# An antibody Fv against beta-lactamase HcpA

## The starting interface

The starting design is an antibody Fv that lies across a mostly helical face of beta-lactamase HcpA, shown here as what may be a single domain.

Target sequence: MYRTGKGIKQDDFKAVKFYQKACDLKSGSGCFNLGIMYRTGKGIKQDDFKAVKFYQKACDLKSGSGCVNLGFMYELARALNKMILKQ

Starting design: VH: QVQLVQSGGGVVQPRRSLRLSCAASGFDFSVSGMHWVRQAPGKGLEWVAVIGNGKLPTYYADSVKGRFTVSRDNSKNTLYLQMNSLRAEDTSVYYCARALRVLQPDGVVDPVIDTWGQGTLVTVSS VL: QPVLTQPPSASGSPGQRVTISCSGSSSIIGRLYINWYQQLPGTAPKLLIYSNNKRPSGVPDRFSGSKSGTSASLAISGLQSEDEAVYYCAATYYIDELYVVFGGGTKLTVL

Predicted complex (target, then binder):
């Protein structure tokens, strides 16, 4: 069980390590799941910049999930910029 | 209010080309994923293509791959479908559609077609 | 590519409850979210249910969706004559490509 909604802390750490290795080996799904771990903060410190980085890498490796999550992050960034400009 | 207004349909001979247009308003077109879906007369819905925002890739149904090209012009808020080498079996009402990105509890983002244009009929007939 | 299978037709009388099934051909459907579309005669499809069981604003609560494993169901309670339409289930596949799968559609007749 490398990624779950109910894993123990050790299981989440193992999942992050596994996904990092898979992503280093050019697995699109590995990069995508690593991005999920960074965005949710499961098994690693939450970091949206790293999530975007790994979604981009997943998308470049033809992961549909990676591309969709990358698009979502762009959409959020656009919405935040609009909020700032309203001031 | 989200609107998708389509144009460009008509009757065309086999092996000819046609370009469909879909003008968008009421949402941020530049960051939205956009789809084409078609429906042959009396038949069900068939997905055709998707184009993402920015640098995201396009995808096509096998039935149209190599013949159809989806594109967008964000400065005009307009989605296009270029249909080349048309065949009788391409006869359909063509819908453009917007997909929302729905964040799910597990962190996965699921694209959902939520808004459709009015449809435009393409008839390929000799 | 996964397939979504629907009965070609369904019927009911006003006030009744009807259900429309949507069966997935692959275990992958169990990991995807099911959406439902209503297509009234001569009109574009309209989103009715998304994420298995959520209603967009403006859709009456007599429409409901559910999913168990690779099977999904649309329920319509308090059936009305204006519910006569074709209903499609759909899922977006996005693991290594991106495409949308539609079921074959169910024509609902209101008697």
């Amino acid at each position: 069980m490398y990624r779950t909604g109910k894993g123990i802390k050790q299981d989440d750490f193992k999942a992050v390590k596994f996904y990092q290795k898979a992503c280093d080996l050019k697995s699109g799904s590995g990069c995508f799941n690593l991005g999920i771990m960074y965005r949710t903060g499961k098994g690693i410190k939450q970091d949206d910049f790293k999530a975007v980085k790994f979604y981009q890498k997943a998308c470049d490796l033809k992961s549909g999930s990676g591309c969709v999550n990358l698009g979502f992050m762009y959409e959020l960034a656009r919405a935040l910029n609009k909020m700032i400009l309203k001031q | 209010q989200v609107q998708l207004v389509q144009s460009g349909g008509g009757v065309v001979q086999p092996r000819r080309s046609l370009r469909l247009s879909c003008a968008a308003s009421g949402f941020d077109f530049s960051v939205s994923g956009m789809h084409w879906v078609r429906q042959a007369p009396g038949k069900g819905l068939e997905w055709v293509a998707v184009i993402g925002n920015g640098k995201l890739p396009t995808y096509y149904a096998d039935s149209v791959k190599g013949r159809f090209t989806v594109s967008r012009d964000n400065s005009k808020n307009t989605l296009y479908l270029q249909m080349n080498s048309l065949r009788a079996e391409d006869t359909s009402v063509y819908y453009c559609a917007r997909a929302l990105r729905v964040l799910q509890p597990d962190g996965v983002v699921d694209p959902v077609i939520d808004t459709w244009g009015q449809g435009t009929l393409v008839t390929v007939s000799s | 590519q996964p397939v979504l299978t629907q009965p070609p037709s369904a019927s009911g009388s006003p006030g009744q409850r009807v259900t429309i099934s949507c069966s997935g051909s692959s275990s992958i459907i169990g990991r995807l979210y099911i959406n439902w579309y209503q297509q009234l005669p001569g009109t574009a499809p309209k989103l009715l249910i998304y994420s298995n069981n959520k209603r967009p604003s403006g859709v009456p609560d007599r429409f409901s969706g559910s999913k168990s494993g690779t099977s999904a169901s649309l329920a319509i309670s308090g059936l009305q004559s204006e519910d006569e339409a074709v209903y499609y289930c759909a899922a977006t596949y996005y693991i290594d490509e991106l495409y949308v799968v539609f079921g074959g559609g169910t024509k609902l007749t209101v008697l």

All structures and outcomes here are computed predictions, and none comes from an experiment. Numbering is sequential along each chain. Binder residues are marked heavy or light, and unmarked residues belong to the target.

In CDR-H1, heavy D28 forms a salt bridge with R78, heavy S30 hydrogen-bonds to it, and heavy V31 rests against E75 and R78. In CDR-H2, heavy L56 and heavy P57 cover L70, C59 and C67. CDR-H3 spreads over V68, N69, G71 and F72, with heavy R101 pairing with E75. In CDR-L3, light Y94 and light I95 make backbone hydrogen bonds with S65 and G64, respectively.

Each variant is built on and compared with the template, the best design so far.

## The heavy-chain loops and their neighbors

Heavy D106W ranks lower than the starting design. The aspartate in CDR-H3 only grazes R3 and I36, and with tryptophan the complex cannot be placed reliably. A bulky ring may be hard to accommodate at this edge, though the sparse contacts leave the cause open.

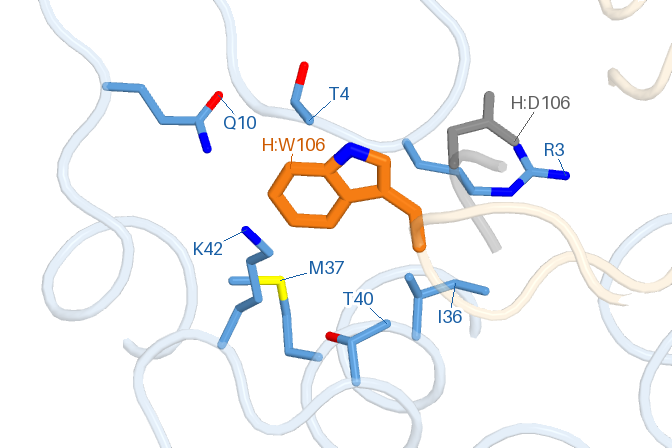
Heavy D106W near target R3, I36 and M37, with the old side chain gray, the new one orange and target residues blue. Each close-up shows one of several predicted models, with close polar atoms joined by dashes; the discussion ignores those that don't recur across predictions.

Heavy P57T with heavy D106E is predicted to be neutral. Threonine keeps the proline's contact with C67 but loses C59, and glutamate merely brushes I36. Heavy L56 leaves L70 while heavy G107 gains a backbone hydrogen bond to R39, so gains and losses may cancel. The template stays.

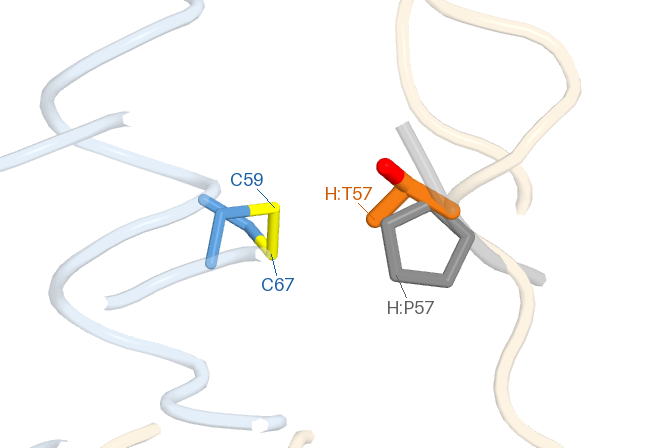
Heavy P57T beside target C59 and C67.

With heavy S30D and heavy L103Y, predicted binding is far weaker. The serine hydrogen-bonds to R78 and the leucine lies against F72, but the variant has no dependable pose. Tyrosine might crowd F72, although either mutation could be responsible.

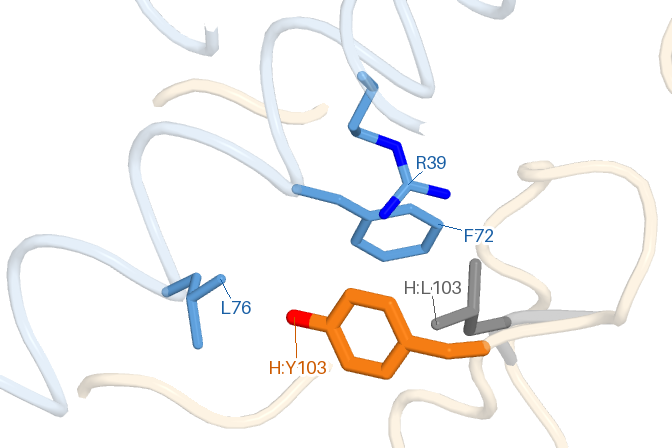
Heavy L103Y with target R39, F72 and L76.

Heavy G107I plus light Y94G ranks much worse, and its placement is also uncertain. One mutation adds a branched side chain where glycine skims I36 and N69. The other removes a side chain from the G64 and S65 contact and probably loosens the backbone bonded there. Their effects cannot be separated.

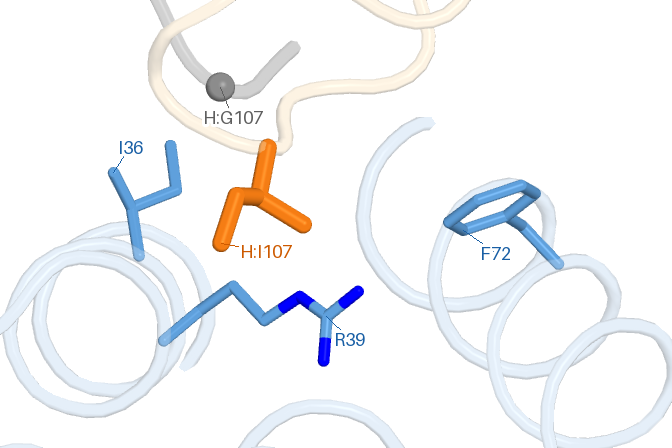
Heavy G107I among target I36, R39 and F72.

## CDR-L3 and the E75 patch

Light Y94T ranks higher and becomes the template. Like tyrosine, threonine sits against G64 and S65 and bonds to the S65 backbone. It adds a backbone hydrogen bond with G64, and its side chain hydrogen-bonds to S65. A short hydroxyl-bearing residue seems to suit this close approach to the target's main chain.

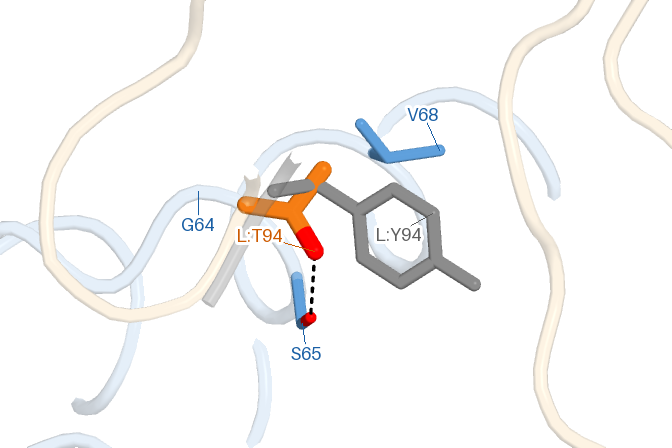
Light Y94T with target G64, S65 and V68.

Heavy R101L together with light T94Y is predicted to be strongly deleterious, and no reliable pose emerges. Restoring tyrosine gives up the threonine's hydroxyl. Leucine replaces an arginine that lies along V68, G71 and F72 and supplies this template's salt bridge to E75. Leaving that acid unpaired may contribute to the drop.

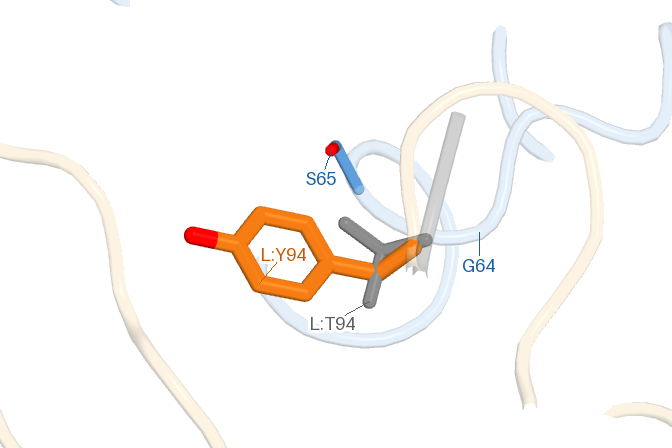
Light T94Y beside target G64 and S65.

The pairing of heavy S32K and light E97S is expected to enhance affinity, and both are carried forward. Heavy S32 has no lasting target contact, whereas lysine reaches E75 and forms a salt bridge. Light E97 only skirts K62 and G64, whereas the serine bonds to G64 backbone to backbone. Heavy G107 also gains a hydrogen bond to R39, and light L98 settles against V68. Either mutation, or both, could account for the gain.

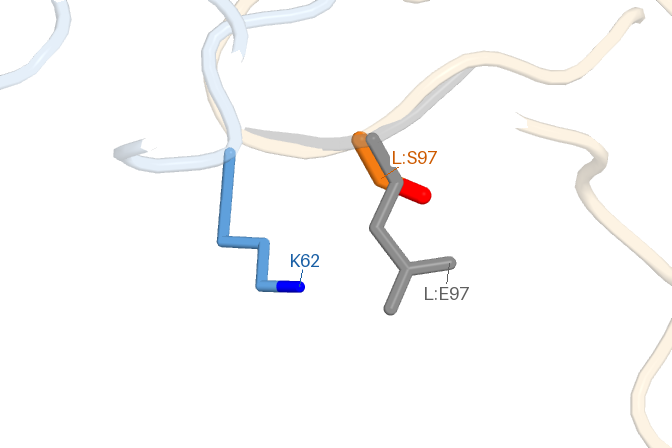
Light E97S near target K62.

## CDR-H3 beside I36 and R39

Heavy G107Q ranks far lower. In the template, the glycine backbone hydrogen-bonds to R39, but glutamine leaves no trustworthy pose. The loop may pass too close to the target to admit a side chain, or it may need backbone angles that favor glycine.

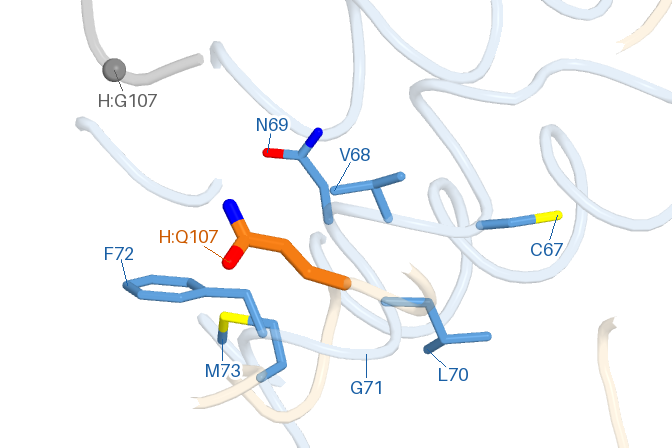
Heavy G107Q laid onto the template's pose, near target V68, N69 and F72.

Heavy G107F is expected to reduce affinity sharply. The pose that supports the R39 bond again becomes uncertain. Since a polar amide and an aromatic ring fare alike, space or loop shape is a likelier explanation than polarity.

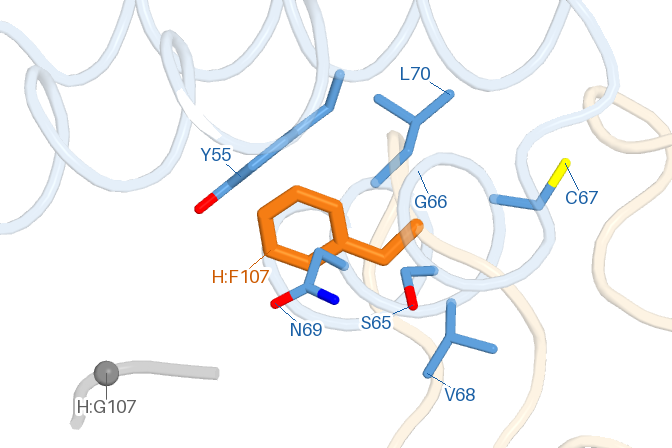
Heavy G107F laid onto the template's pose, near target S65, V68 and N69.

Heavy V108P ranks about the same, so valine stays. Valine nestles against F32 and I36, while proline makes only glancing contact with those residues, R39 and N69. This packing appears dispensable, or proline's rigidity may offset its loss.

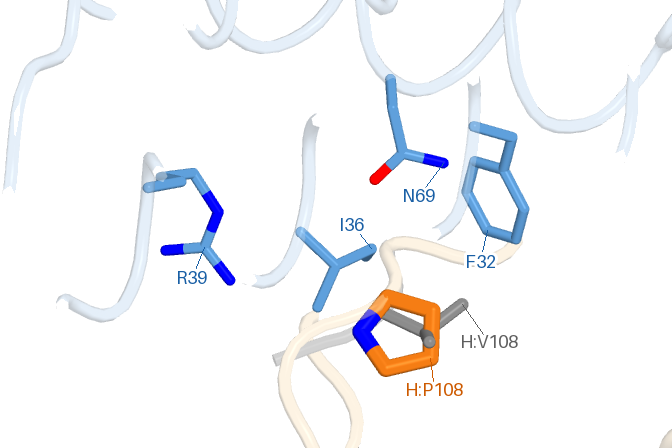
Heavy V108P with target F32, I36, R39 and N69.

## Around V68, K62 and R78

Predicted binding is weaker with heavy P111R and light S97A. Arginine scarcely reaches V68, against which proline packs, and alanine lacks the serine's backbone bond with G64. Light T94 loses a bond to S65, heavy L56 leaves C67, and heavy G107 switches from R39 to N69. Although heavy V109 gains contact with V68, the interface seems to shift unfavorably.

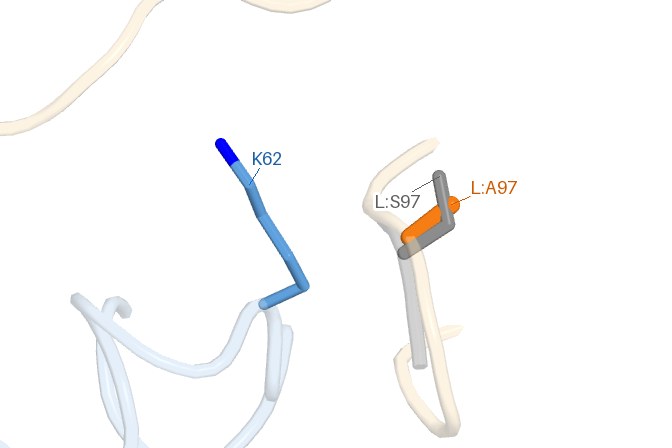
Light S97A near target K62.

Light D96R combined with light L98M ranks worse. Arginine, like aspartate, stays at the fringe of K62, and methionine keeps the leucine's contact with V68. A positive charge near K62 could be unfavorable, but the nearly unchanged contacts do not explain the result.

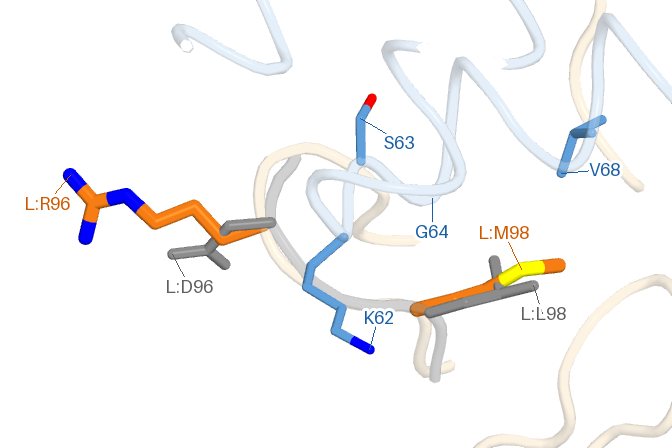
Light D96R and light L98M with target K62, S63, G64 and V68.

Heavy S30R is predicted to be neutral and is not kept. In this template the serine hardly meets R78. Arginine lies against it but brings like charges together, so added packing and repulsion may balance.

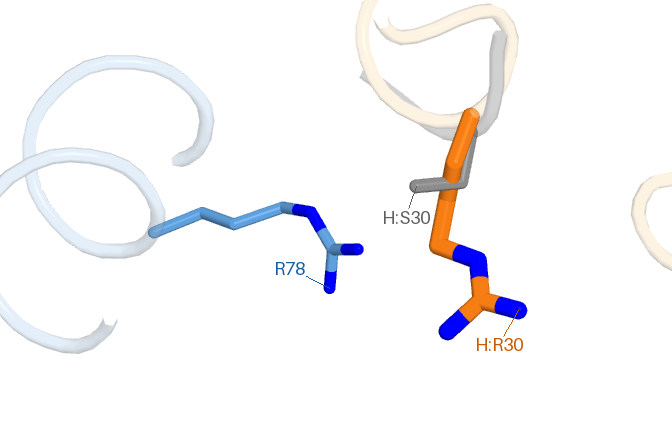
Heavy S30R beside target R78.

## Contacts from G64 to K82

Heavy R101L with light D96G ranks better, giving a new template. Leucine packs against G71, F72 and E75, giving up the arginine's salt bridge, its hydrogen bond to G71 and its V68 contact. Glycine replaces a marginal K62 contact with a backbone bond to G64. Heavy G107 moves its bond from R39 to N69, and heavy V109 meets V68 as light L98 leaves it.

Why does heavy R101L fare differently this time? Heavy K32 is now available to pair with E75, which may make the arginine's charge unnecessary. However, CDR-L3 also differs, so the leucine cannot be credited alone.

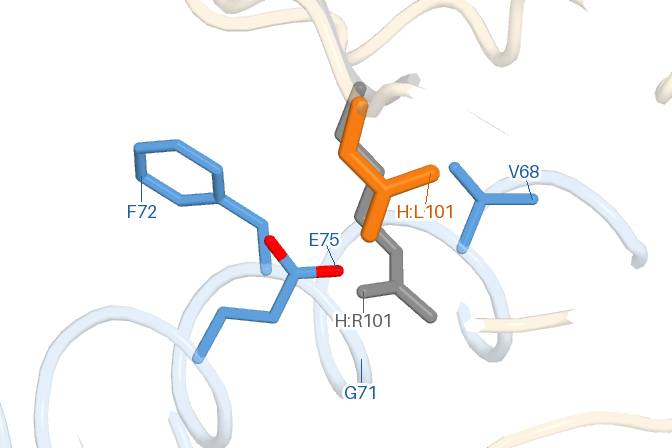
Heavy R101L with target V68, G71, F72 and E75.

Heavy D28I plus light T94I is predicted to be deleterious. The heavy-chain isoleucine touches K82 but cannot make the aspartate's salt bridges to R78 and K82. The light-chain isoleucine keeps contact with G64 but none of the threonine's hydrogen bonds. Heavy N53 gains a bond to G71, while heavy L56 leaves L70 and heavy L101 leaves G71 and E75. Losing polar contacts on both flanks plausibly explains the drop.

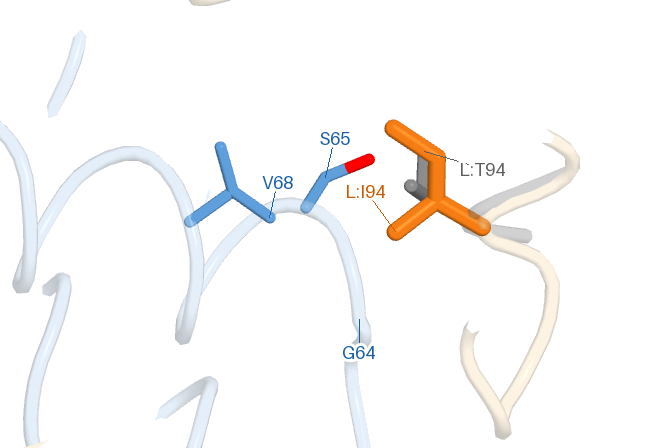
Light T94I with target G64, S65 and V68.

Heavy G107K ranks much lower. The glycine backbone now bonds to N69, and with lysine the binder has no well-defined placement. As with the other replacements here, the loop probably lacks room for a side chain or needs glycine's flexibility.

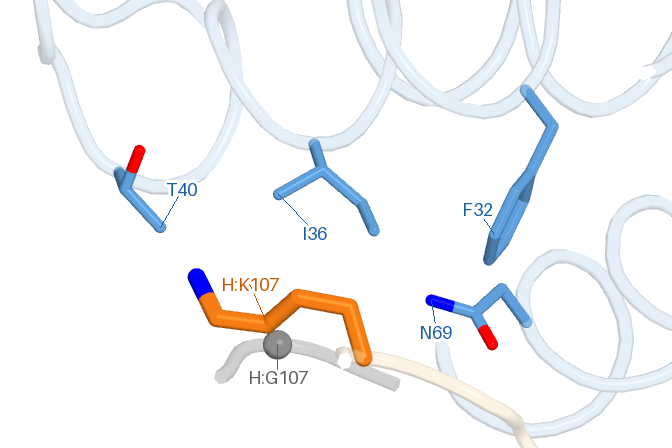
Heavy G107K laid onto the template's pose, near target F32, I36, T40 and N69.

## What this target wants from a binder

The best design carries heavy S32K, heavy R101L, light Y94T, light D96G and light E97S. It ranks far higher than the start, and its interface is predicted with confidence.

Final design: VH: QVQLVQSGGGVVQPRRSLRLSCAASGFDFSVKGMHWVRQAPGKGLEWVAVIGNGKLPTYYADSVKGRFTVSRDNSKNTLYLQMNSLRAEDTSVYYCARALLVLQPDGVVDPVIDTWGQGTLVTVSS VL: QPVLTQPPSASGSPGQRVTISCSGSSSIIGRLYINWYQQLPGTAPKLLIYSNNKRPSGVPDRFSGSKSGTSASLAISGLQSEDEAVYYCAATYTIGSLYVVFGGGTKLTVL

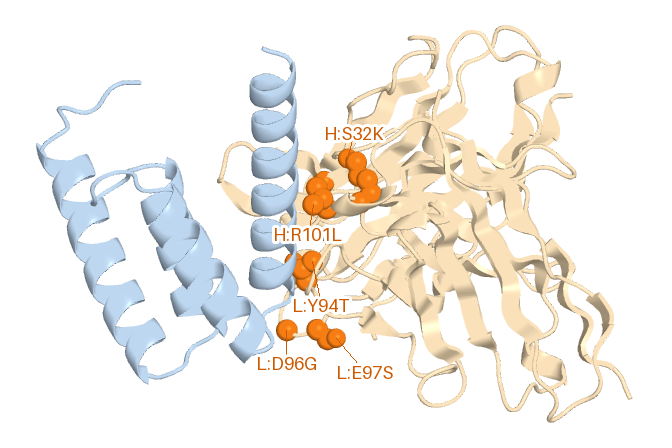
The whole final complex, with the target pale blue, the binder pale orange and side chains that differ from the start as orange spheres.

The predictions favor a nonpolar center flanked by polar contacts. Heavy L101, L103, V109 and P111 cover the target's V68 to F72 stretch, while heavy L56 and P57 meet L70, C59 and C67. On one flank, the target's charges favor opposite partners: an acid at heavy 28 for R78 and K82, and a base for E75, supplied by heavy K32. On the other, G64 and S65 favor small residues that allow backbone hydrogen bonds, with threonine at light 94 and glycine at light 96.

The clearest thing to avoid is a side chain at heavy 107, where every replacement tried ranks far lower. The predictions also disfavor tryptophan at heavy 106 and, less certainly because those mutations come in pairs, leaving E75 unpaired, arginine at heavy 111 or light 96, and isoleucine at heavy 28 or light 94.